# Nanobody design against the Fe-S metabolism protein SufE

The target, bacterial SufE: METVNERIDQIVEEFVDLDGREKLELLLDFANRLPPLSADYLAKKENEDRRVHECQTSVFLWPEITDGSMQLVAEVAEEAPTVKGFVAILSEAVASRPQTEAQELPDDLLEKMGLADVLGMLRSRGLRAIVSRVRRELIDAE

The starting nanobody, numbered sequentially rather than by an antibody scheme: EVQLVESGGGLVQAGGSLRLSCVASGITLEDSYLAWYRQPPGNERDWVATIYRDNTNYADSVKGRFTVSRDNAKNTLYLQMNSLEPEDTATYYCWDDFKDIWGQGTLVTVSS

Predicted structure:
């Protein structure tokens, strides 16, 4: 099974040689991979404060550990595919990996993918906040 | 600097039509993922329509009545609104997803 670091390296390789337009199109394709919330998480959404308040876009995150394995469940506004695509990448990167690999998720993922110059300052700030939140919560989870 | 400026709002009777414009500077709209949103008085912003390249999507509440389009030569996004209803009363905003940039909005009031 690929580690978080190996998955991240593969994703970065997919992006690094693309031009800005191609990077954005690939990011939009990833948006289609994020599954909708199950009924259980819809109920949690109503009863838990899981919104990322740093983002103007509606983003809800559940970074969780189950039997020592990581999972990122998320909901992103349907019509904000840049954020949705990025969250889908994070979810796939950590899926089913041991909690000890949470530290392999880089704080500078956006920069490694070359997205910071393409997306603009406000969008980039929001995505960095999402990475930092997911990384910290997975590291700190019981 | 990227700017989006909406115009074309105003007062219209139910059943009427309006066309909104969003003029962009500092970005090329042809390459952008663009949307119209609206904020009814006292409510949150609601998605209305999206255009990316040749693909458009619409909220169910406006399908068949509203049409989004783009004039690449003028770097302008349009929203054609037909068969307007009082429930369409809102401030309308254009938005660029890639840059997370909003316009200042244009008010549309639909009277009964």

The structures and binding effects described here may be plausible, but all are computed and none is measured.

Round 1. The binder takes two edits, tyrosine 33 to tryptophan in CDR1 and phenylalanine 98 to leucine in CDR3, and predicted affinity stays about the same. Trp33 rests against the target's Leu28 and Pro81 as the tyrosine does, so this nonpolar patch seems to accept either aromatic ring. Leu98 keeps the target's Leu24, trades Leu28 for Leu119, and forms a backbone hydrogen bond with Gly120. The binder's Trp102 also gains a hydrogen bond to the target's Gln56. These changes bring no net benefit, and the starting design remains the incumbent.

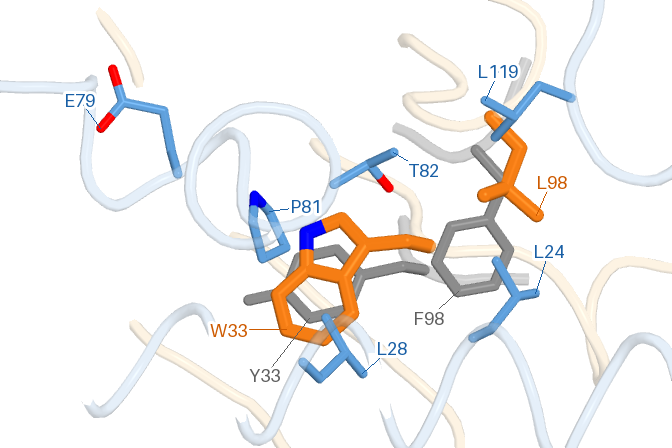
Tyrosine 33 to tryptophan and phenylalanine 98 to leucine, with old side chains in gray, new ones in orange, and target residues including Leu24, Leu28, Pro81 and Leu119 in blue. These views use one predicted model apiece and draw its polar contacts as dashes; some don't hold up in repeat predictions, and the text doesn't count them.

Round 2. With lysine 99 to phenylalanine and aspartate 100 to tryptophan, both in CDR3, the binder is predicted to grip the target far less tightly. In the incumbent, Lys99 donates a hydrogen bond to the backbone of the target's Val118, and Asp100 forms a salt bridge with the target's Arg123. The variant has no reliable pose to inspect. Replacing two charged side chains with bulky rings plausibly removes both links, and neither edit is kept.

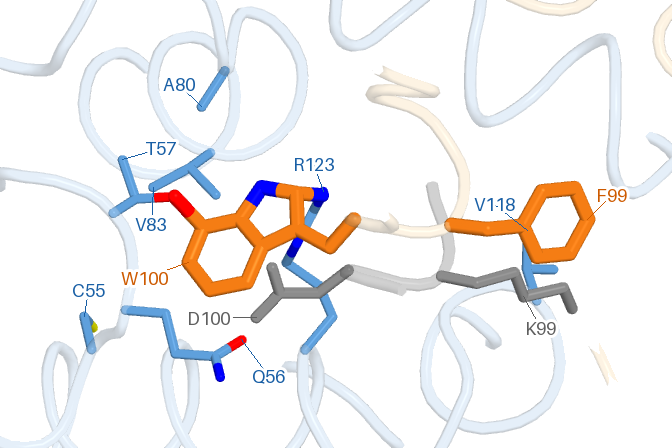
Lysine 99 to phenylalanine and aspartate 100 to tryptophan, shown with target residues including Val118 and Arg123.

Round 3. For tyrosine 33 to threonine with aspartate 100 to threonine, computed binding strength is far lower than for the incumbent. The model cannot place this variant with confidence. Threonine is probably too short to cover the target's Leu28 and Pro81 from position 33, and at position 100 it has no charge to pair with the target's Arg123. Either loss could be responsible, and the incumbent stands.

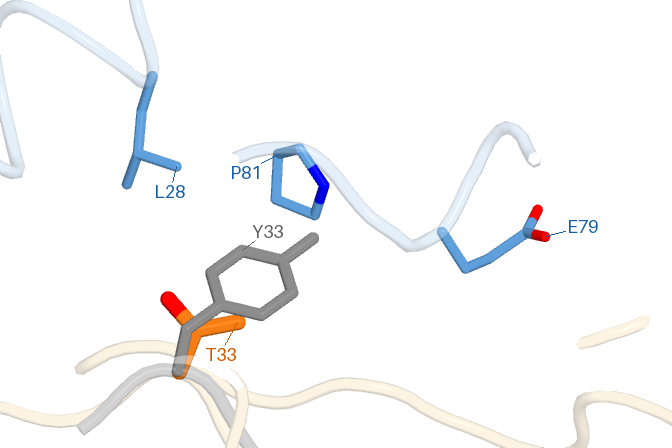
Tyrosine 33 to threonine, laid onto the earlier design's pose beside the target's Leu28, Glu79 and Pro81.

Round 4. In CDR2, arginine 53 to tyrosine with asparagine 57 to lysine is predicted to be a strongly affinity-enhancing change. Arg53 puts a positive charge next to the target's Arg21, whereas the neutral Tyr53 lies against that arginine and hydrogen-bonds to it. Asn57 has no steady partner, but Lys57 forms a salt bridge with the target's Glu79. Elsewhere, the binder's Thr50 gains a hydrogen bond to Glu79 and its Phe98 reaches the target's Thr82, while its Lys99 lets go of Val118. Relieving a repulsion and adding a charge pair could both help. The variant becomes the incumbent, carrying both edits forward.

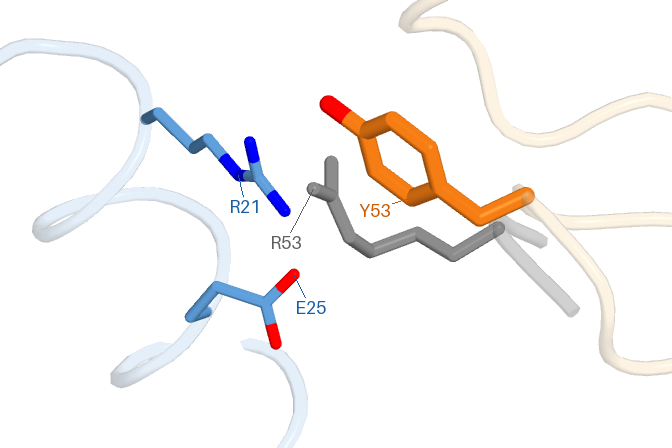
Arginine 53 to tyrosine, shown with the target's Arg21 and Glu25.

Round 5. If you edit threonine 50 to histidine and tyrosine 53 to histidine, predicted binding drops sharply. His50 has no lasting contact, so the threonine's hydrogen bond to the target's Glu79 is gone, and the salt bridge from the binder's Lys57 goes too. The shorter His53 still touches the target's Arg21 but makes no hydrogen bond to it. The binder's Asp31 pairs with Arg21 and its Lys99 returns to the target's Val118, apparently without making up the loss. The incumbent is unchanged.

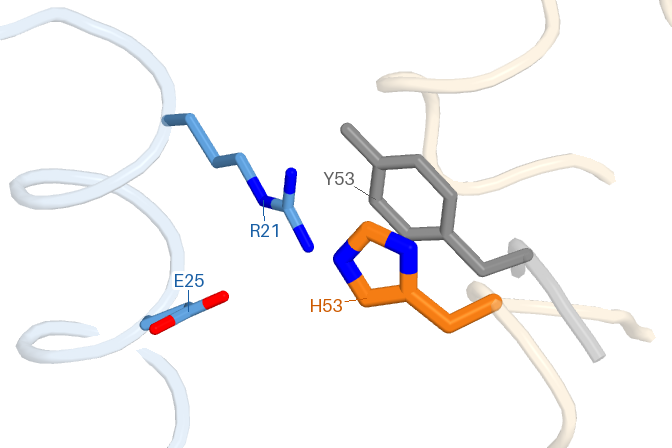
Tyrosine 53 to histidine, shown with the target's Arg21 and Glu25.

Round 6. In this model, threonine 50 to glutamate, aspartate 97 to serine and aspartate 100 to leucine appear to leave the binder much worse at binding. The incumbent's Asp97 sits against the target's Ala80, Pro81 and Thr82, hydrogen-bonds to the side chain and backbone of Thr82, and joins Asp100 in pairing with the target's Arg123. No dependable pose emerges for the variant. It lacks both acids that face Arg123 and may bring a new one close to the target's acidic Glu79, so several explanations are possible. All three edits are dropped.

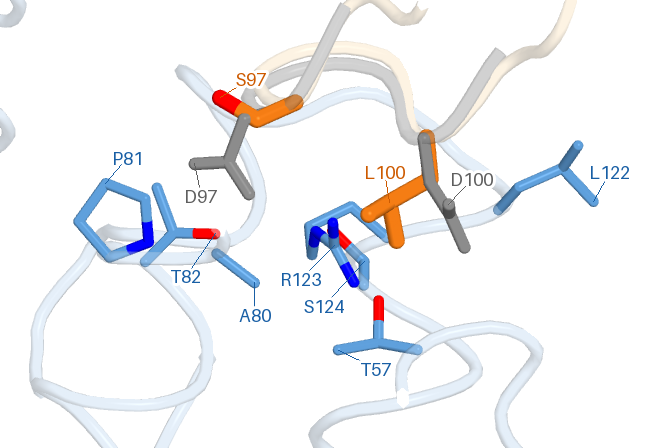
Aspartate 97 to serine and aspartate 100 to leucine, laid onto the earlier design's pose near the target's Ala80, Pro81, Thr82 and Arg123.

Round 7. Predicted affinity for the variant with tyrosine 33 to phenylalanine and tyrosine 53 to arginine falls steeply. Phe33 keeps the target's Pro81 but loses Leu28. Arg53 finds a salt bridge with the target's Glu25, but it gives up the hydrogen bond to Arg21 and again sets like charges side by side. The binder's Thr50 and Lys57 lose their bonds to Glu79, and its Tyr52 no longer rests against Glu25. As in round 5, the links that Asp31 and Lys99 pick up do not seem to compensate, and the incumbent stays.

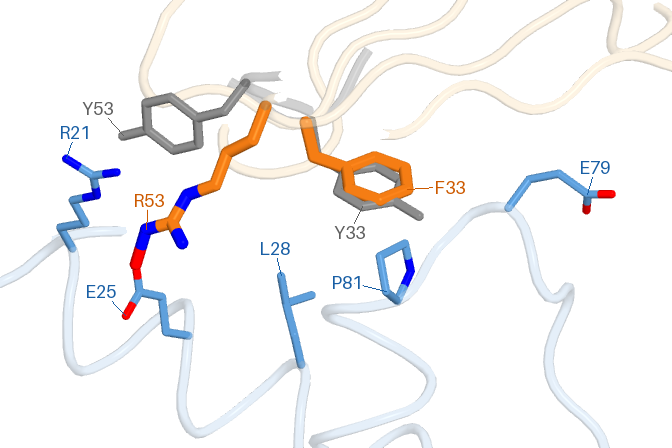
Tyrosine 33 to phenylalanine and tyrosine 53 to arginine, shown with target residues including Arg21, Glu25, Leu28 and Pro81.

Round 8. The form with tyrosine 53 to asparagine and aspartate 97 to tyrosine is expected to hold the target much more loosely. Asn53 makes no steady contact. Tyr97 abandons the aspartate's bonds to the target's Thr82 and Arg123, lying instead against Leu24, Leu28 and Pro81 and hydrogen-bonding to the Leu24 backbone. The whole pose shifts: the binder's Tyr37, Trp47 and Lys57 gain contacts at the target's Glu78 and Glu79, while its Tyr52 loses Glu25 and its Thr50 loses Glu79. The ring may be too large for the acid's place. Neither edit is retained.

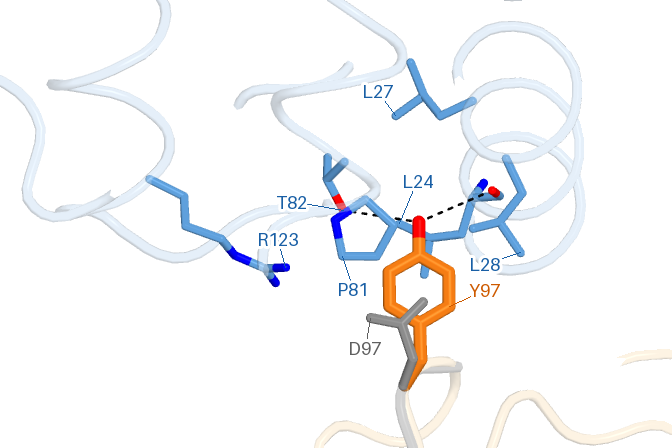
Aspartate 97 to tyrosine, with the old binder laid onto the new pose among target residues including Leu24, Leu28, Thr82 and Arg123.

Round 9. With lysine 99 to glutamine alone, modelled binding strength is higher than for the incumbent. Lys99 leans on the target's Gly120, whereas Gln99 makes a backbone-to-backbone hydrogen bond with the target's Arg123. Since that bond does not use the side chain, the benefit is probably indirect: the loop may sit better, or shedding a positive charge near Arg123 may help. The gain comes even though the binder's Thr50 loses its hydrogen bond to Glu79. This variant becomes the incumbent.

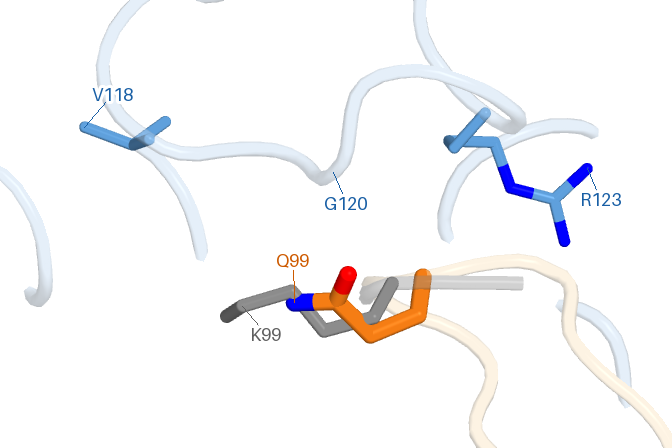
Lysine 99 to glutamine, shown with the target's Val118, Gly120 and Arg123.

Round 10. Aspartate 97 to valine with glutamine 99 to leucine is computed to be a strongly affinity-reducing change. The variant's position on the target is uncertain, so the explanation rests on chemistry. Valine cannot reproduce the aspartate's side-chain bonds to the target's Thr82 and Arg123. Leucine could in principle keep the backbone bond that Gln99 makes, which points to position 97 without proving it. The incumbent is kept.

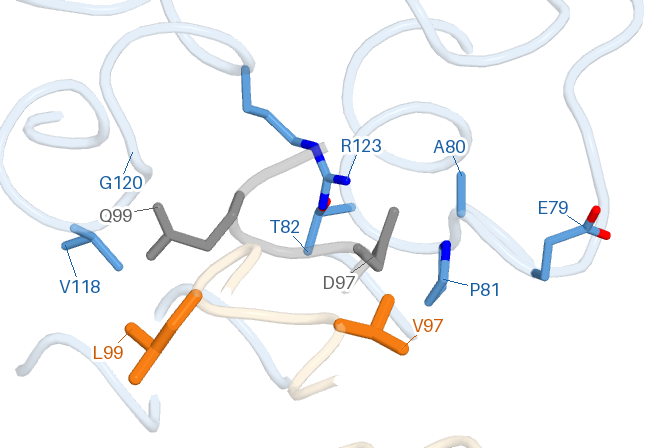
Aspartate 97 to valine and glutamine 99 to leucine, shown with target residues including Pro81, Thr82, Gly120 and Arg123.

Round 11. If you make aspartate 54 to glutamate, asparagine 55 to lysine and aspartate 97 to glutamate, predicted binding goes up. CDR2 positions 54 and 55 have no steady contact with the target before or after. Glu97 is one carbon longer than aspartate and keeps the same charge and the same interactions with the target's Ala80, Pro81, Thr82 and Arg123. The contacts therefore do not explain the gain. All three edits pass into the new incumbent.

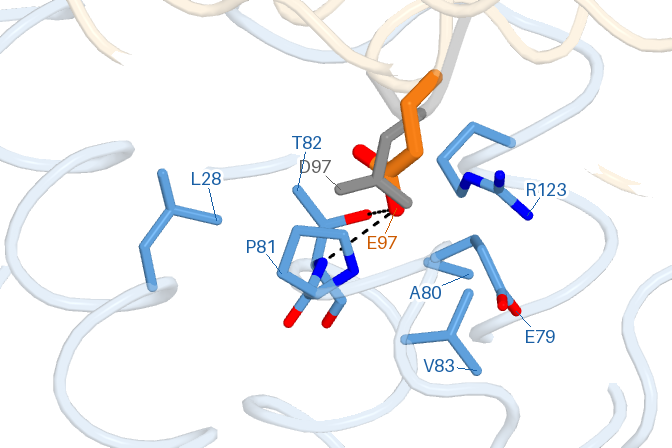
Aspartate 97 to glutamate, shown with target residues including Ala80, Pro81, Thr82 and Arg123.

Round 12. Tyrosine 33 to isoleucine, tryptophan 95 to lysine and phenylalanine 98 to serine leave the binder far poorer at binding in this model. In the incumbent, Tyr33 covers the target's Leu28 and Pro81, Trp95 of CDR3 covers Glu79 and Ala80, and Phe98 covers Leu24 and Thr82. The variant yields no trustworthy pose. Removing three rings at once probably strips away much of the close-fitting surface, though their separate shares are unknown. The incumbent stands.

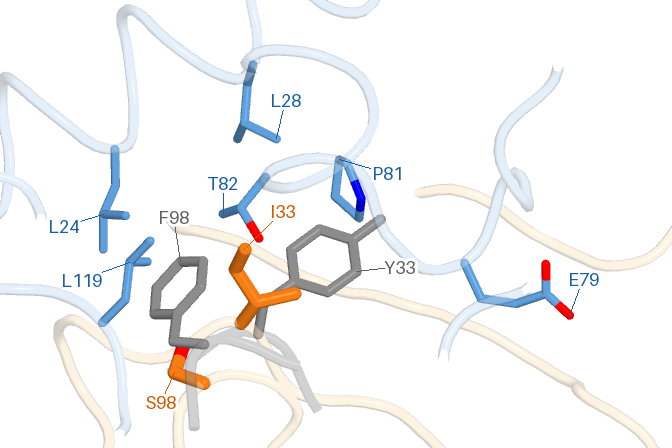
Tyrosine 33 to isoleucine and phenylalanine 98 to serine, shown with target residues including Leu24, Leu28, Pro81 and Thr82.

Round 13. Predicted affinity for the tyrosine 53 to phenylalanine variant goes down sharply. Phe53 still lies against the target's Arg21 and also touches Leu24, and the binder's Glu54 gains a salt bridge with Arg21. What disappears is the tyrosine's hydrogen bond to that arginine. Because this lone edit removes only a hydroxyl, it suggests that the hydroxyl matters and that a ring by itself is not enough. The incumbent keeps Tyr53.

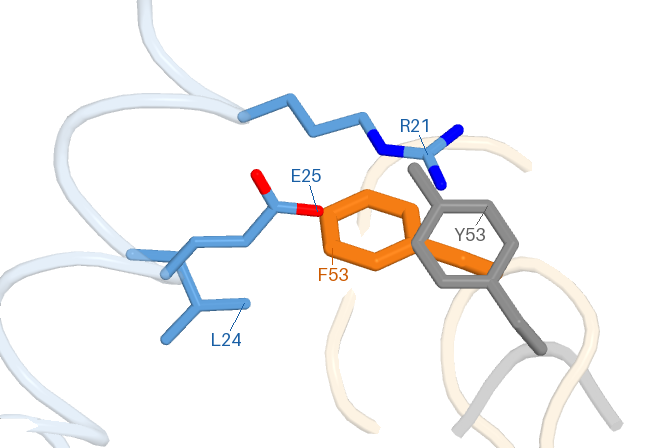
Tyrosine 53 to phenylalanine, shown with the target's Arg21, Leu24 and Glu25.

Round 14. With tyrosine 33 to leucine, phenylalanine 98 to tryptophan and aspartate 100 to glycine, the binder's predicted grip is far weaker. Leu33 preserves the contacts with the target's Leu28 and Pro81. Trp98 keeps Leu24 and Thr82 but loses the backbone hydrogen bond with Gly120. Gly100, having no side chain, only grazes the target's Leu122 and Arg123 and forfeits the salt bridge. The binder's Tyr53 also loses its hydrogen bond to Arg21, and its Trp95 comes away from Glu79 and Ala80. The losses are too widespread to assign to one edit, and none of the three is adopted.

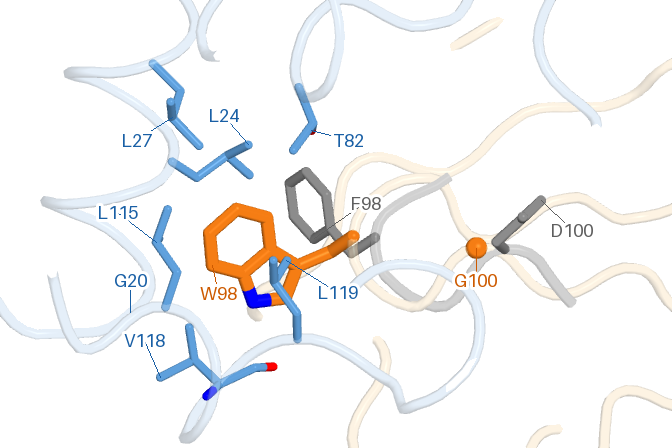
Phenylalanine 98 to tryptophan and aspartate 100 to glycine, shown with target residues including Leu24, Thr82 and Leu119.

Round 15. For tyrosine 53 to arginine with glutamate 97 to aspartate, predicted binding strength is lower than for the incumbent. Asp97 makes the same contacts as the glutamate. Arg53 pairs with the target's Glu25, as in round 7, but again replaces the hydrogen bond to Arg21 with a meeting of like charges. That makes position 53 the likelier cause, although the shorter acid may contribute. The incumbent stays.

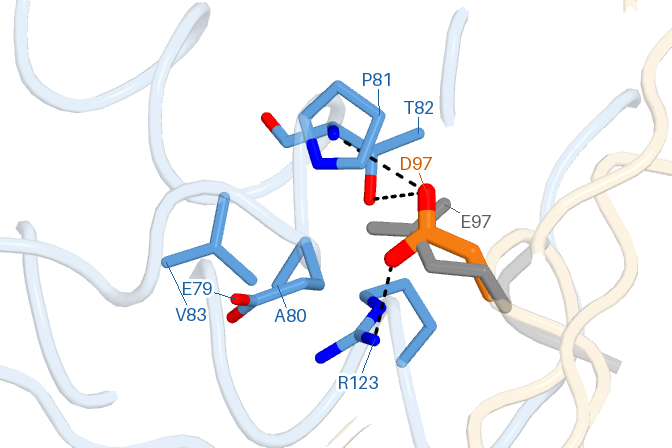
Glutamate 97 to aspartate, shown with target residues including Ala80, Pro81, Thr82 and Arg123.

The best design overall is the one from round 11. It has a confidently modelled interface and is predicted to bind far better than the start. It carries arginine 53 to tyrosine, aspartate 54 to glutamate, asparagine 55 to lysine, asparagine 57 to lysine, aspartate 97 to glutamate and lysine 99 to glutamine.

Its sequence: EVQLVESGGGLVQAGGSLRLSCVASGITLEDSYLAWYRQPPGNERDWVATIYYEKTKYADSVKGRFTVSRDNAKNTLYLQMNSLEPEDTATYYCWDEFQDIWGQGTLVTVSS

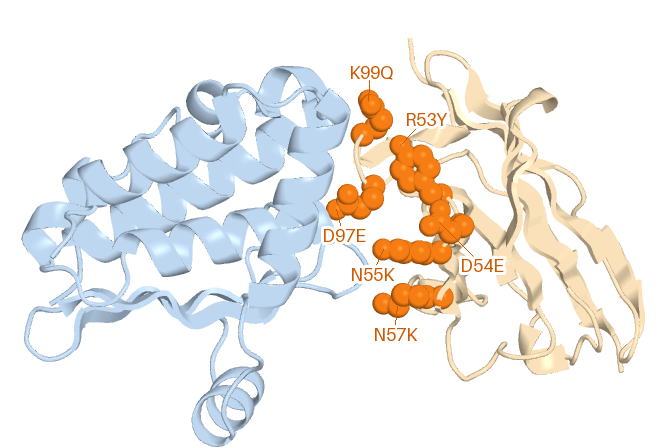
The whole final complex, with the target in pale blue, the binder in pale orange and the side chains that differ from the start as orange spheres.

Against SufE, the predictions favor acids at binder positions 97 and 100, both paired with the target's Arg123. Position 97 also hydrogen-bonds to the target's Thr82, which either glutamate or aspartate can do. Every variant lacking one of these acids fares far worse, though always alongside other edits. At binder position 53 the preference is for tyrosine, whose ring and hydroxyl both suit the target's Arg21. At position 99, glutamine is favored over lysine.

The predictions also favor keeping the binder's surrounding aromatic residues: Tyr33 against the target's Leu28 and Pro81, Tyr52 against Glu25 and Leu28, Trp47 and Trp95 around Glu79 and Ala80, Phe98 against Leu24 and Thr82, and Trp102 bonded to Gln56. Trp33 with Leu98 is tolerated in the starting design. The binder's Glu54, Lys55 and Lys57 have no steady contacts in the final model, so their value is uncertain. The things to avoid are a positive charge beside the target's Arg21, losing the hydrogen bond to it, neutral replacements for the two acids, and removing several aromatic rings together.